Biochemist: The target is an Asp23/Gls24 family envelope stress response protein from Mycoplasmatota, possibly just one domain of it.

Its sequence is: MNEKKSFVLDLFIDAIKTSPGIKEIIGLEENYDKDKKEDKLNVEYINNAWDLSVSLIILKNANCKDILNSISSLLNYRFKQEKLKLGKINIYIEGISND

The starting minibinder is: MNEEKEKEEEEDDLNKILTVKLTYDFINGKKEYYLEPVKEKNKGGKTPVEEAIIAFFFLFDDPKDFKKELRKKLPKEYDDEFEELIEELEKEVQ

In silico complex, binder last:
Amino acid sequence: MNEKKSFVLDLFIDAIKTSPGIKEIIGLEENYDKDKKEDKLNVEYINNAWDLSVSLIILKNANCKDILNSISSLLNYRFKQEKLKLGKINIYIEGISND
Amino acid sequence: MNEEKEKEEEEDDLNKILTVKLTYDFINGKKEYYLEPVKEKNKGGKTPVEEAIIAFFFLFDDPKDFKKELRKKLPKEYDDEFEELIEELEKEVQ
């Protein structure tokens, strides 16, 4: 479970980093409190599928629909390759960077 | 100006509780967008009501749809407070 969770988490992070318009993935900084990390970036296996959740700071003028579409398309492709089942993605926009 | 400071402190607490949530349900093939309160799980995030409104604006292709959905989700006491921000956002689309 921990090894599979870590692998799925890495897939999720990779998809997010590939999407344009994202300034910061909250909870990925080394100084972030370990106990609070799962509140801001988490993957869970529920009902035979993976549910994914992330909190982001996006760039000014970033298109939130494009961000969701990009992340979901990349994840759908990668999860199909790994024979993993996707459940739901939750993306929280917690801030906008003005520069 | 002391009275404005006291008001801003109380409004700051309210401003830290709203965020934009994007959901894609792969099982049902459904995308949903929300402007909702974020409770204690948003303690590390600094998402004032203005930033939440800006993020919500960019979910819509048509400013009319944005204003319609915003009015459904934002408490009435904020309608006048954010009118200027809404007008500025509409100018950026033009």
């Amino acid at each position: 479970m921990n090894e599979k969770k870590s692998f799925v988490l890495d897939l999720f992070i990779d998809a997010i980093k590939t999407s344009p318009g994202i300034k910061e993935i909250i909870g990925l900084e080394e100084n972030y409190d370990k106990d609070k990390k799962e509140d801001k970036l988490n993957v869970e296996y529920i009902n035979n599928a993976w549910d994914l959740s992330v909190s982001l700071i996006i760039l000014k003028n970033a298109n939130c629909k494009d961000i969701l579409n990009s992340i979901s398309s990349l994840l759908n492709y990668r999860f199909k390759q790994e024979k993993l089942k996707l459940g739901k993605i939750n993306i929280y926009i917690e801030g906008i960077s003005n520069d | 100006m002391n009275e404005e400071k006291e008001k801003e402190e109380e409004e700051d607490d309210l401003n830290k509780i709203l965020t934009v949530k994007l959901t894609y349900d792969f099982i049902n093939g459904k995308k949903e967008y929300y402007l909702e309160p974020v409770k204690e799980k948003n303690k590390g995030g600094k998402t004032p009501v203005e930033e939440a409104i800006i993020a919500f604006f960019f979910l819509f292709d048509d400013p009319k749809d944005f204003k319609k959905e915003l009015r459904k989700k934002l408490p009435k006491e904020y309608d006048d407070e954010f009118e200027e921000l809404i007008e500025e956002l509409e100018k950026e689309v033009q």

Where is the site?

Structural biologist: It spans a target strand, Lys88 to Ile93, the residues flanking it, and a helix running through Cys64, Leu68 and Ser72. The binder's first strand pairs with that target strand. All structures and effects here come from prediction, so real binding may differ.

Biochemist: Each design alters the template, our best binder so far. Would you expect D25Y+K46M to help it engage the target?

Structural biologist: No, it should hinder engagement badly. Binder Asp25 lies against target Lys88, and loop residue Lys46 grazes target Glu94. Both replacements remove a charge that may complement its neighbor, but the variant cannot be placed reliably, so that is only an inference.

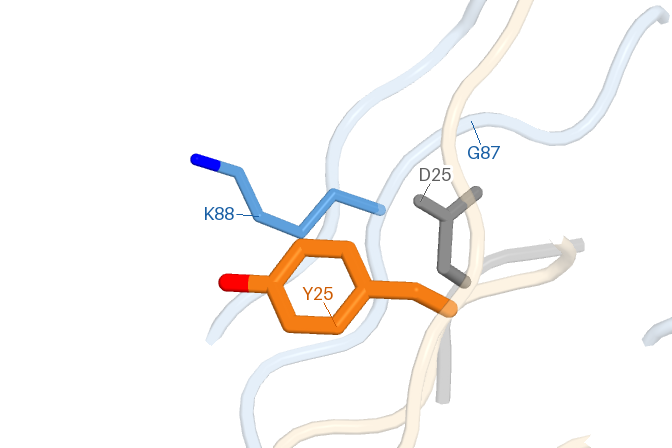
D25Y beside target Gly87 and Lys88, with the old side chain gray, the new one orange and target residues blue. Only one of the repeated predictions is pictured each time, with dashes for its possible hydrogen bonds; the discussion ignores those that don't recur across predictions.

Biochemist: Will Y24Q+N42L let the binder engage more strongly?

Structural biologist: No, far less strongly, the prediction says. Binder Tyr24 pairs its backbone with target Ile89 and rests on Ser72, while loop residue Asn42 hydrogen-bonds to target Lys40. Glutamine gives up the ring and leucine the polar group. With the binding position uncertain, either could matter.

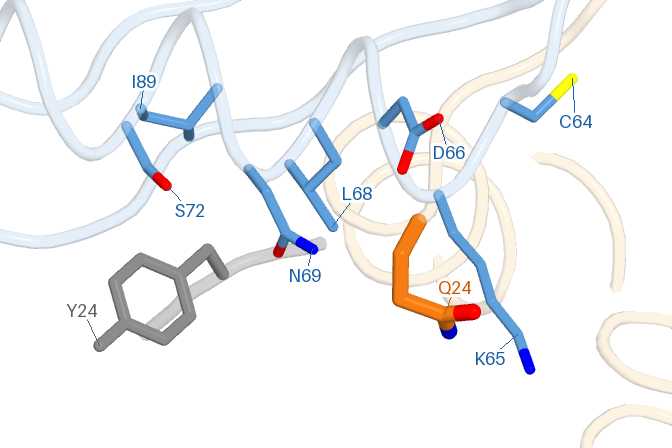
Y24Q, laid onto the earlier pose, near target Leu68, Ser72 and Ile89.

Biochemist: Would L22Q+I54D hurt how it sticks?

Structural biologist: Yes, it's predicted to hurt. Binder Leu22 nestles among target Cys64, Leu68, Ile91 and Ile93, and Ile54, on the binder's second helix, meets target Ile96. No dependable complex emerges, but polar groups would plausibly be costly in such greasy surroundings.

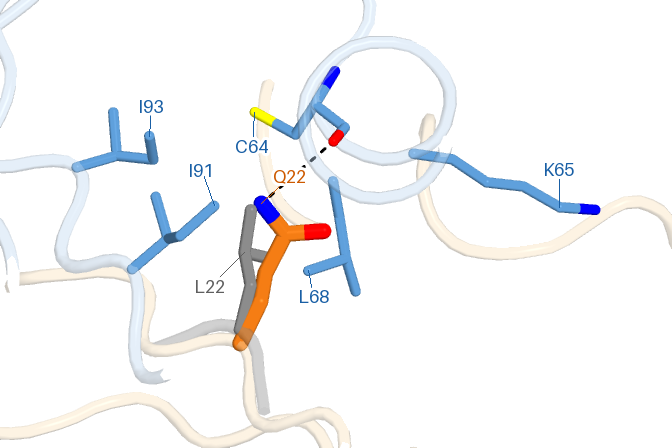
L22Q among target Cys64, Leu68, Ile91 and Ile93.

Biochemist: If we make F26Q+N42K, do we lose affinity?

Structural biologist: Yes, predicted affinity falls. Binder Phe26, just past the first strand, spreads across target Ser72, Asn76, Leu86, Gly87 and Ile89. Glutamine probably covers that patch poorly, and Lys42 could repel target Lys40, though the variant's placement is too doubtful to tell.

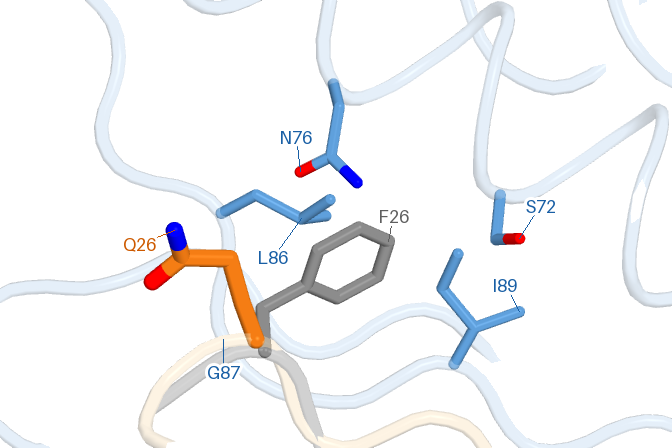
F26Q near target Ser72, Asn76, Leu86 and Ile89.

Biochemist: Does E51I+A55R bring about stronger binding than the template's?

Structural biologist: No, modelled binding weakens. Both sit on the binder's second helix, Glu51 skimming target Glu94 to Ile96 and Ala55 touching Ile93. Arginine may be too large there, but there is no trustworthy arrangement to check.

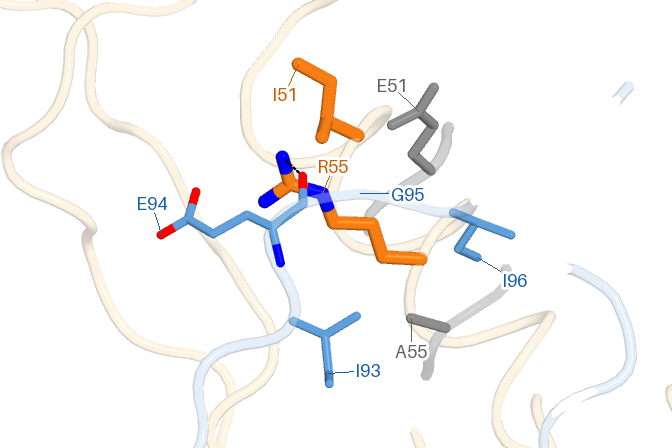
A55R and E51I near target Ile93, Glu94 and Ile96.

Biochemist: Is the K46R+A55S variant worse at binding than the template?

Structural biologist: Yes, it is predicted to be much worse, and its position is unresolved. Arginine keeps binder Lys46's charge near target Glu94, and serine adds only a hydroxyl beside target Ile93. The old contacts don't explain so large a loss.

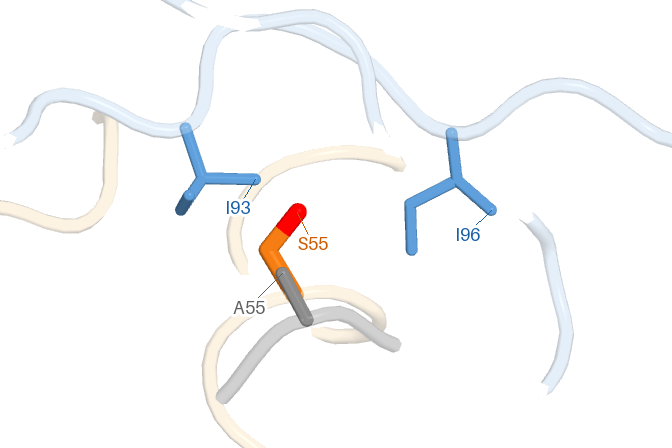
A55S near target Ile93 and Ile96.

Biochemist: Would you expect T19V+K43R to help engagement?

Structural biologist: Yes, it should help greatly. On the binder's first strand, Thr19 hydrogen-bonds to the backbone of target Ile93, whereas Val19 lies against Tyr92 and Glu94. In the loop, Lys43 has no lasting partner, but Arg43 forms salt bridges with target Glu24 and Glu29. Binder Lys46 also gains a backbone hydrogen bond to Glu94, which Asn42 leaves. Nonpolar contact and charge pairing may both contribute, and this becomes the template.

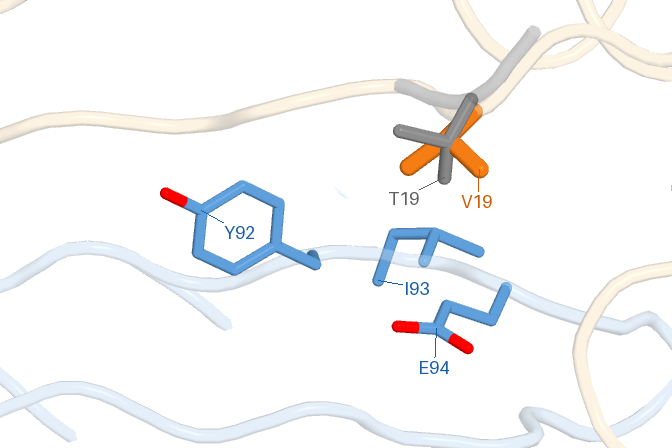
T19V beside target Tyr92, Ile93 and Glu94.

Biochemist: Will T47L+A55N let it engage more strongly?

Structural biologist: Yes, more strongly in the prediction. Binder loop residue Thr47 hydrogen-bonds to the backbone of target Glu94 and Gly95 and touches Ile96. Leucine gives up those bonds but reaches both Ile93 and Ile96, suitably hydrophobic partners. Asn55 settles against target Cys64, which alanine now only brushes. The credit can't be divided, and both replacements join the template.

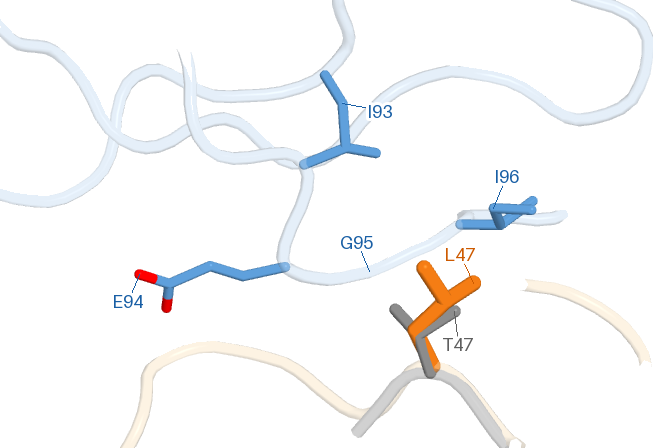
T47L near target Ile93, Glu94, Gly95 and Ile96.

Biochemist: Would E36N+E51K hurt how it sticks?

Structural biologist: Yes, it's predicted to hurt a lot. Binder Glu36, on the second strand, grazes target Tyr92, and Glu51 grazes Ile96. Neither new residue holds a contact. The binder shifts, with Leu47 leaving target Ile93 and Ile96 for Glu94, so the damage may be indirect.

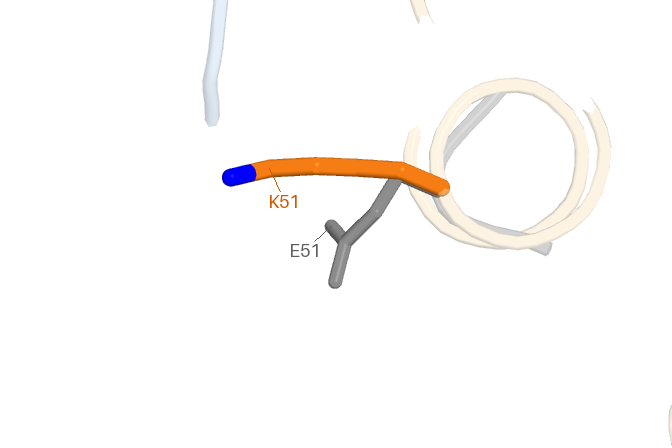
E51K, with the old binder laid onto the new pose and no target residue close enough to draw.

Biochemist: If we make V19T+E36S, do we lose affinity?

Structural biologist: Yes, computed affinity falls steeply. Binder Thr19 keeps target Tyr92 but lets go of Glu94, and Ser36 loses glutamate's faint touch on Tyr92. That fits a preference for valine at 19, although Glu36 has now been replaced in two poor designs and could matter too.

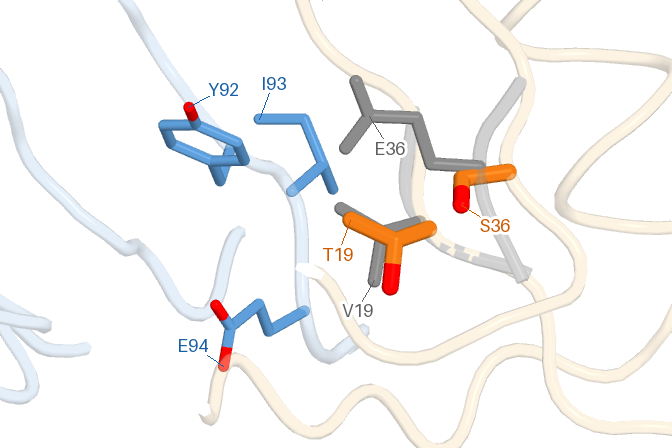
V19T and E36S near target Tyr92, Ile93 and Glu94.

Biochemist: Does D25N+G44R bring about stronger binding than the template's?

Structural biologist: No, predicted binding weakens. Binder Arg44 gains a salt bridge to target Glu24, where glycine only skims the surface, but Asn25 loosens the contact with target Lys88. Losing aspartate's charge, or glycine's flexibility in the loop, may outweigh the new bridge.

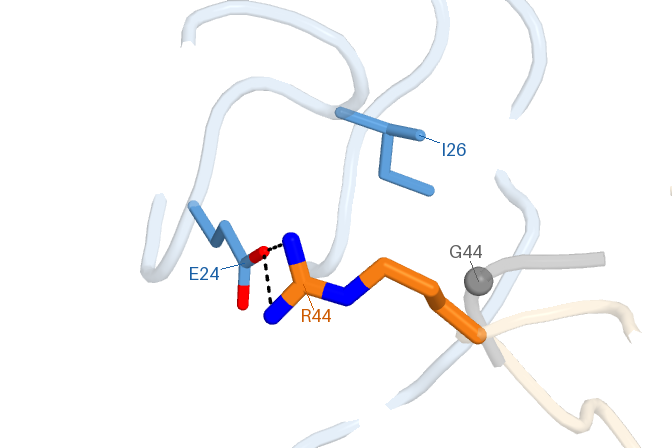
G44R near target Glu24 and Ile26.

Biochemist: Is the F26N+L59E variant worse at binding?

Structural biologist: Yes, far worse by prediction, with no convincing placement. Binder Phe26 again loses its ring, and Leu59, on the second helix against target Cys64 and Lys65, becomes charged. Shrinking the nonpolar surface at both spots is a plausible cause.

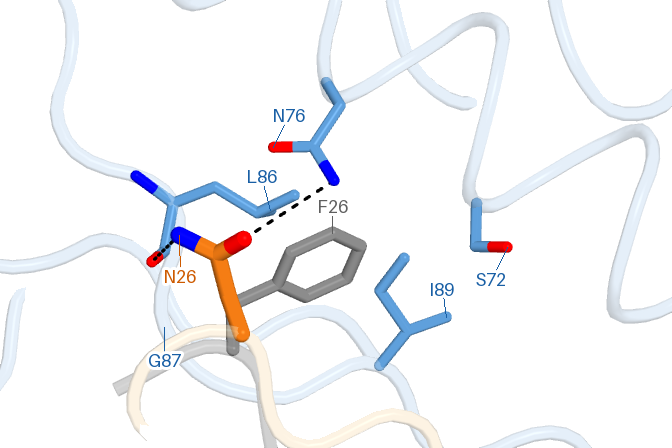
F26N near target Ser72, Asn76, Leu86 and Ile89.

Biochemist: Would you expect V19I+V20Y to help engagement?

Structural biologist: No, it should hinder it severely. Binder Val20 pairs its backbone with target Ile93 and leans on that residue. Tyrosine may crowd the pairing, or Ile19 may fit less well against target Tyr92 and Glu94. The modelled complex is too uncertain to decide.

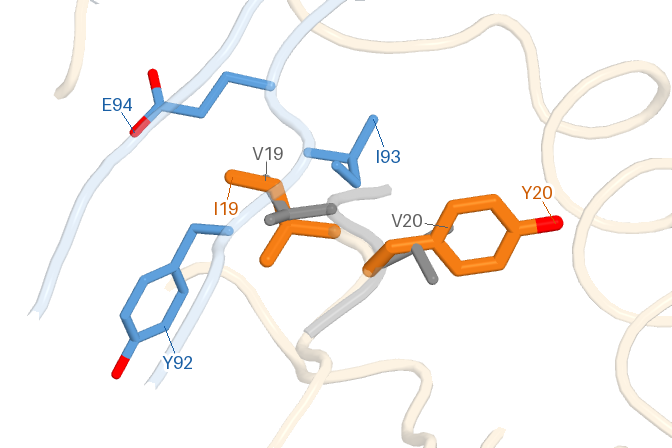
V20Y and V19I near target Tyr92, Ile93 and Glu94.

Biochemist: Will T23Y+D61E let it engage more strongly?

Structural biologist: No, it is expected to engage much less strongly. On the binder's first strand, Thr23 hydrogen-bonds to target Asn90, while Tyr23 rests on Lys88 instead. Loop residue Asp61 forms a salt bridge with target Lys65, which the longer glutamate hardly contacts. Geometry seems to count as well as charge.

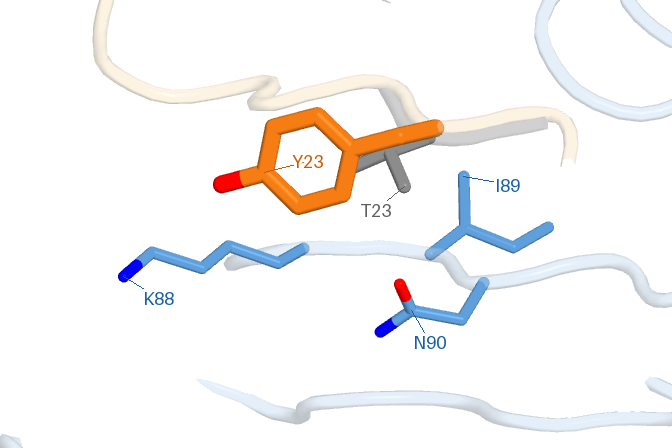
T23Y beside target Lys88, Ile89 and Asn90.

Biochemist: Would V20I+L22M hurt how it sticks?

Structural biologist: No, it should help, actually. Binder Ile20 keeps target Ile93, Met22 keeps Cys64, Leu68, Ile91 and Ile93, and both retain their backbone pairing. Binder Asn55 slips off Cys64. The contacts don't explain the gain, though these side chains may fill the hydrophobic space more snugly. This is the new template.

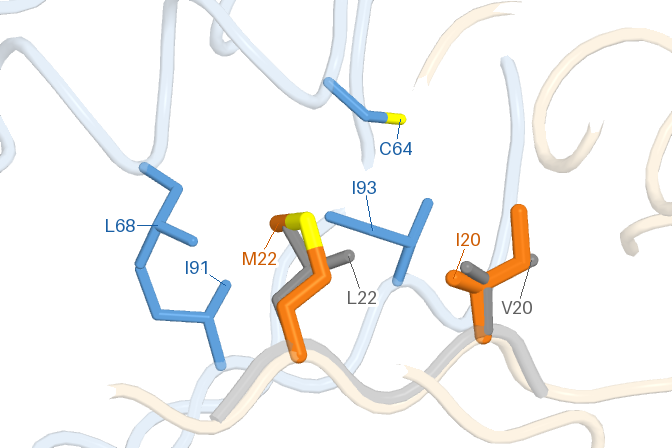
L22M and V20I among target Cys64, Leu68, Ile91 and Ile93.

Biochemist: If we make Y24F+L59S, do we lose affinity?

Structural biologist: Yes, predicted affinity falls sharply. Binder Phe24 retains tyrosine's contacts with target Ser72 and Ile89. Ser59 still touches target Cys64 and hydrogen-bonds to its backbone, but loses Lys65. I suspect the missing leucine bulk, though tyrosine's hydroxyl can't be ruled out.

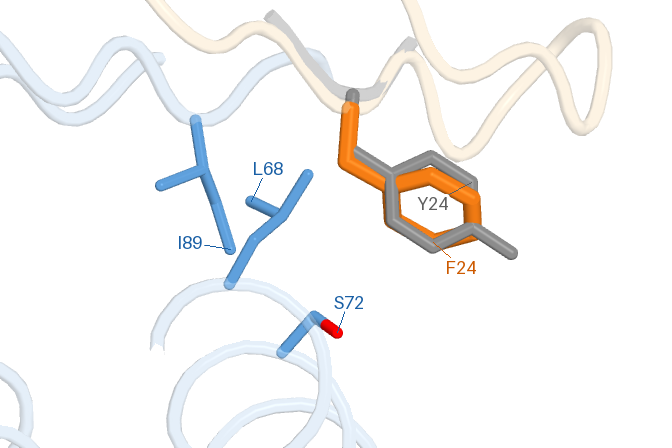
Y24F near target Leu68, Ser72 and Ile89.

Biochemist: Which design comes out best overall?

Structural biologist: The one carrying T19V+V20I+L22M+K43R+T47L+A55N. It is predicted to bind far better than the start, with a confidently modelled interface.

Its sequence is: MNEEKEKEEEEDDLNKILVIKMTYDFINGKKEYYLEPVKEKNRGGKLPVEEAIINFFFLFDDPKDFKKELRKKLPKEYDDEFEELIEELEKEVQ

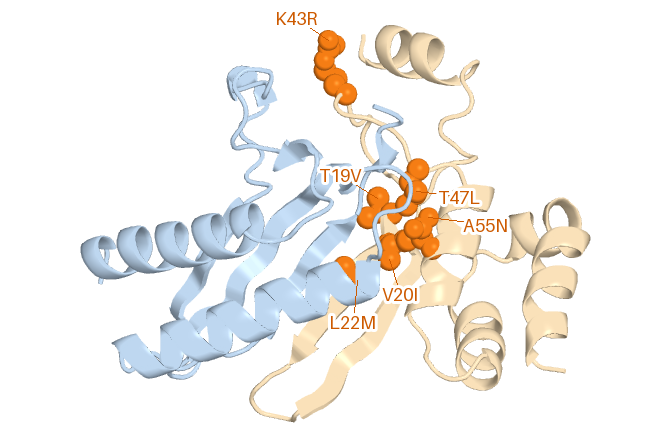
The whole final complex, with the target pale blue, the binder pale orange and side chains that differ from the start as orange spheres.

Biochemist: So what does this target want from a binder?

Structural biologist: Replacements come in pairs, so single positions are inferences. The predictions favor a strand paired with target Ile89, Ile91 and Ile93, presenting binder Val19 to Tyr92 and hydrophobic Ile20 and Met22 to the patch around Ile93. They favor aromatic Tyr24 and Phe26 near target Ser72, and leucines at binder 47 and 59 against target Ile96 and Cys64.

Among polar contacts, they favor binder Thr23 for target Asn90, and short acidic Asp25 and Asp61 for Lys88 and Lys65. Binder Glu36 and Glu51 seem worth keeping, the latter pairing with target Lys60 in the final complex. Arg43 and Asn55 are less certain, since their new contacts don't persist there.

They disfavor polar side chains at binder 22, 26 and 59, bulky rings at 20 and 23, and giving up established contacts for a new salt bridge or hydrogen bond.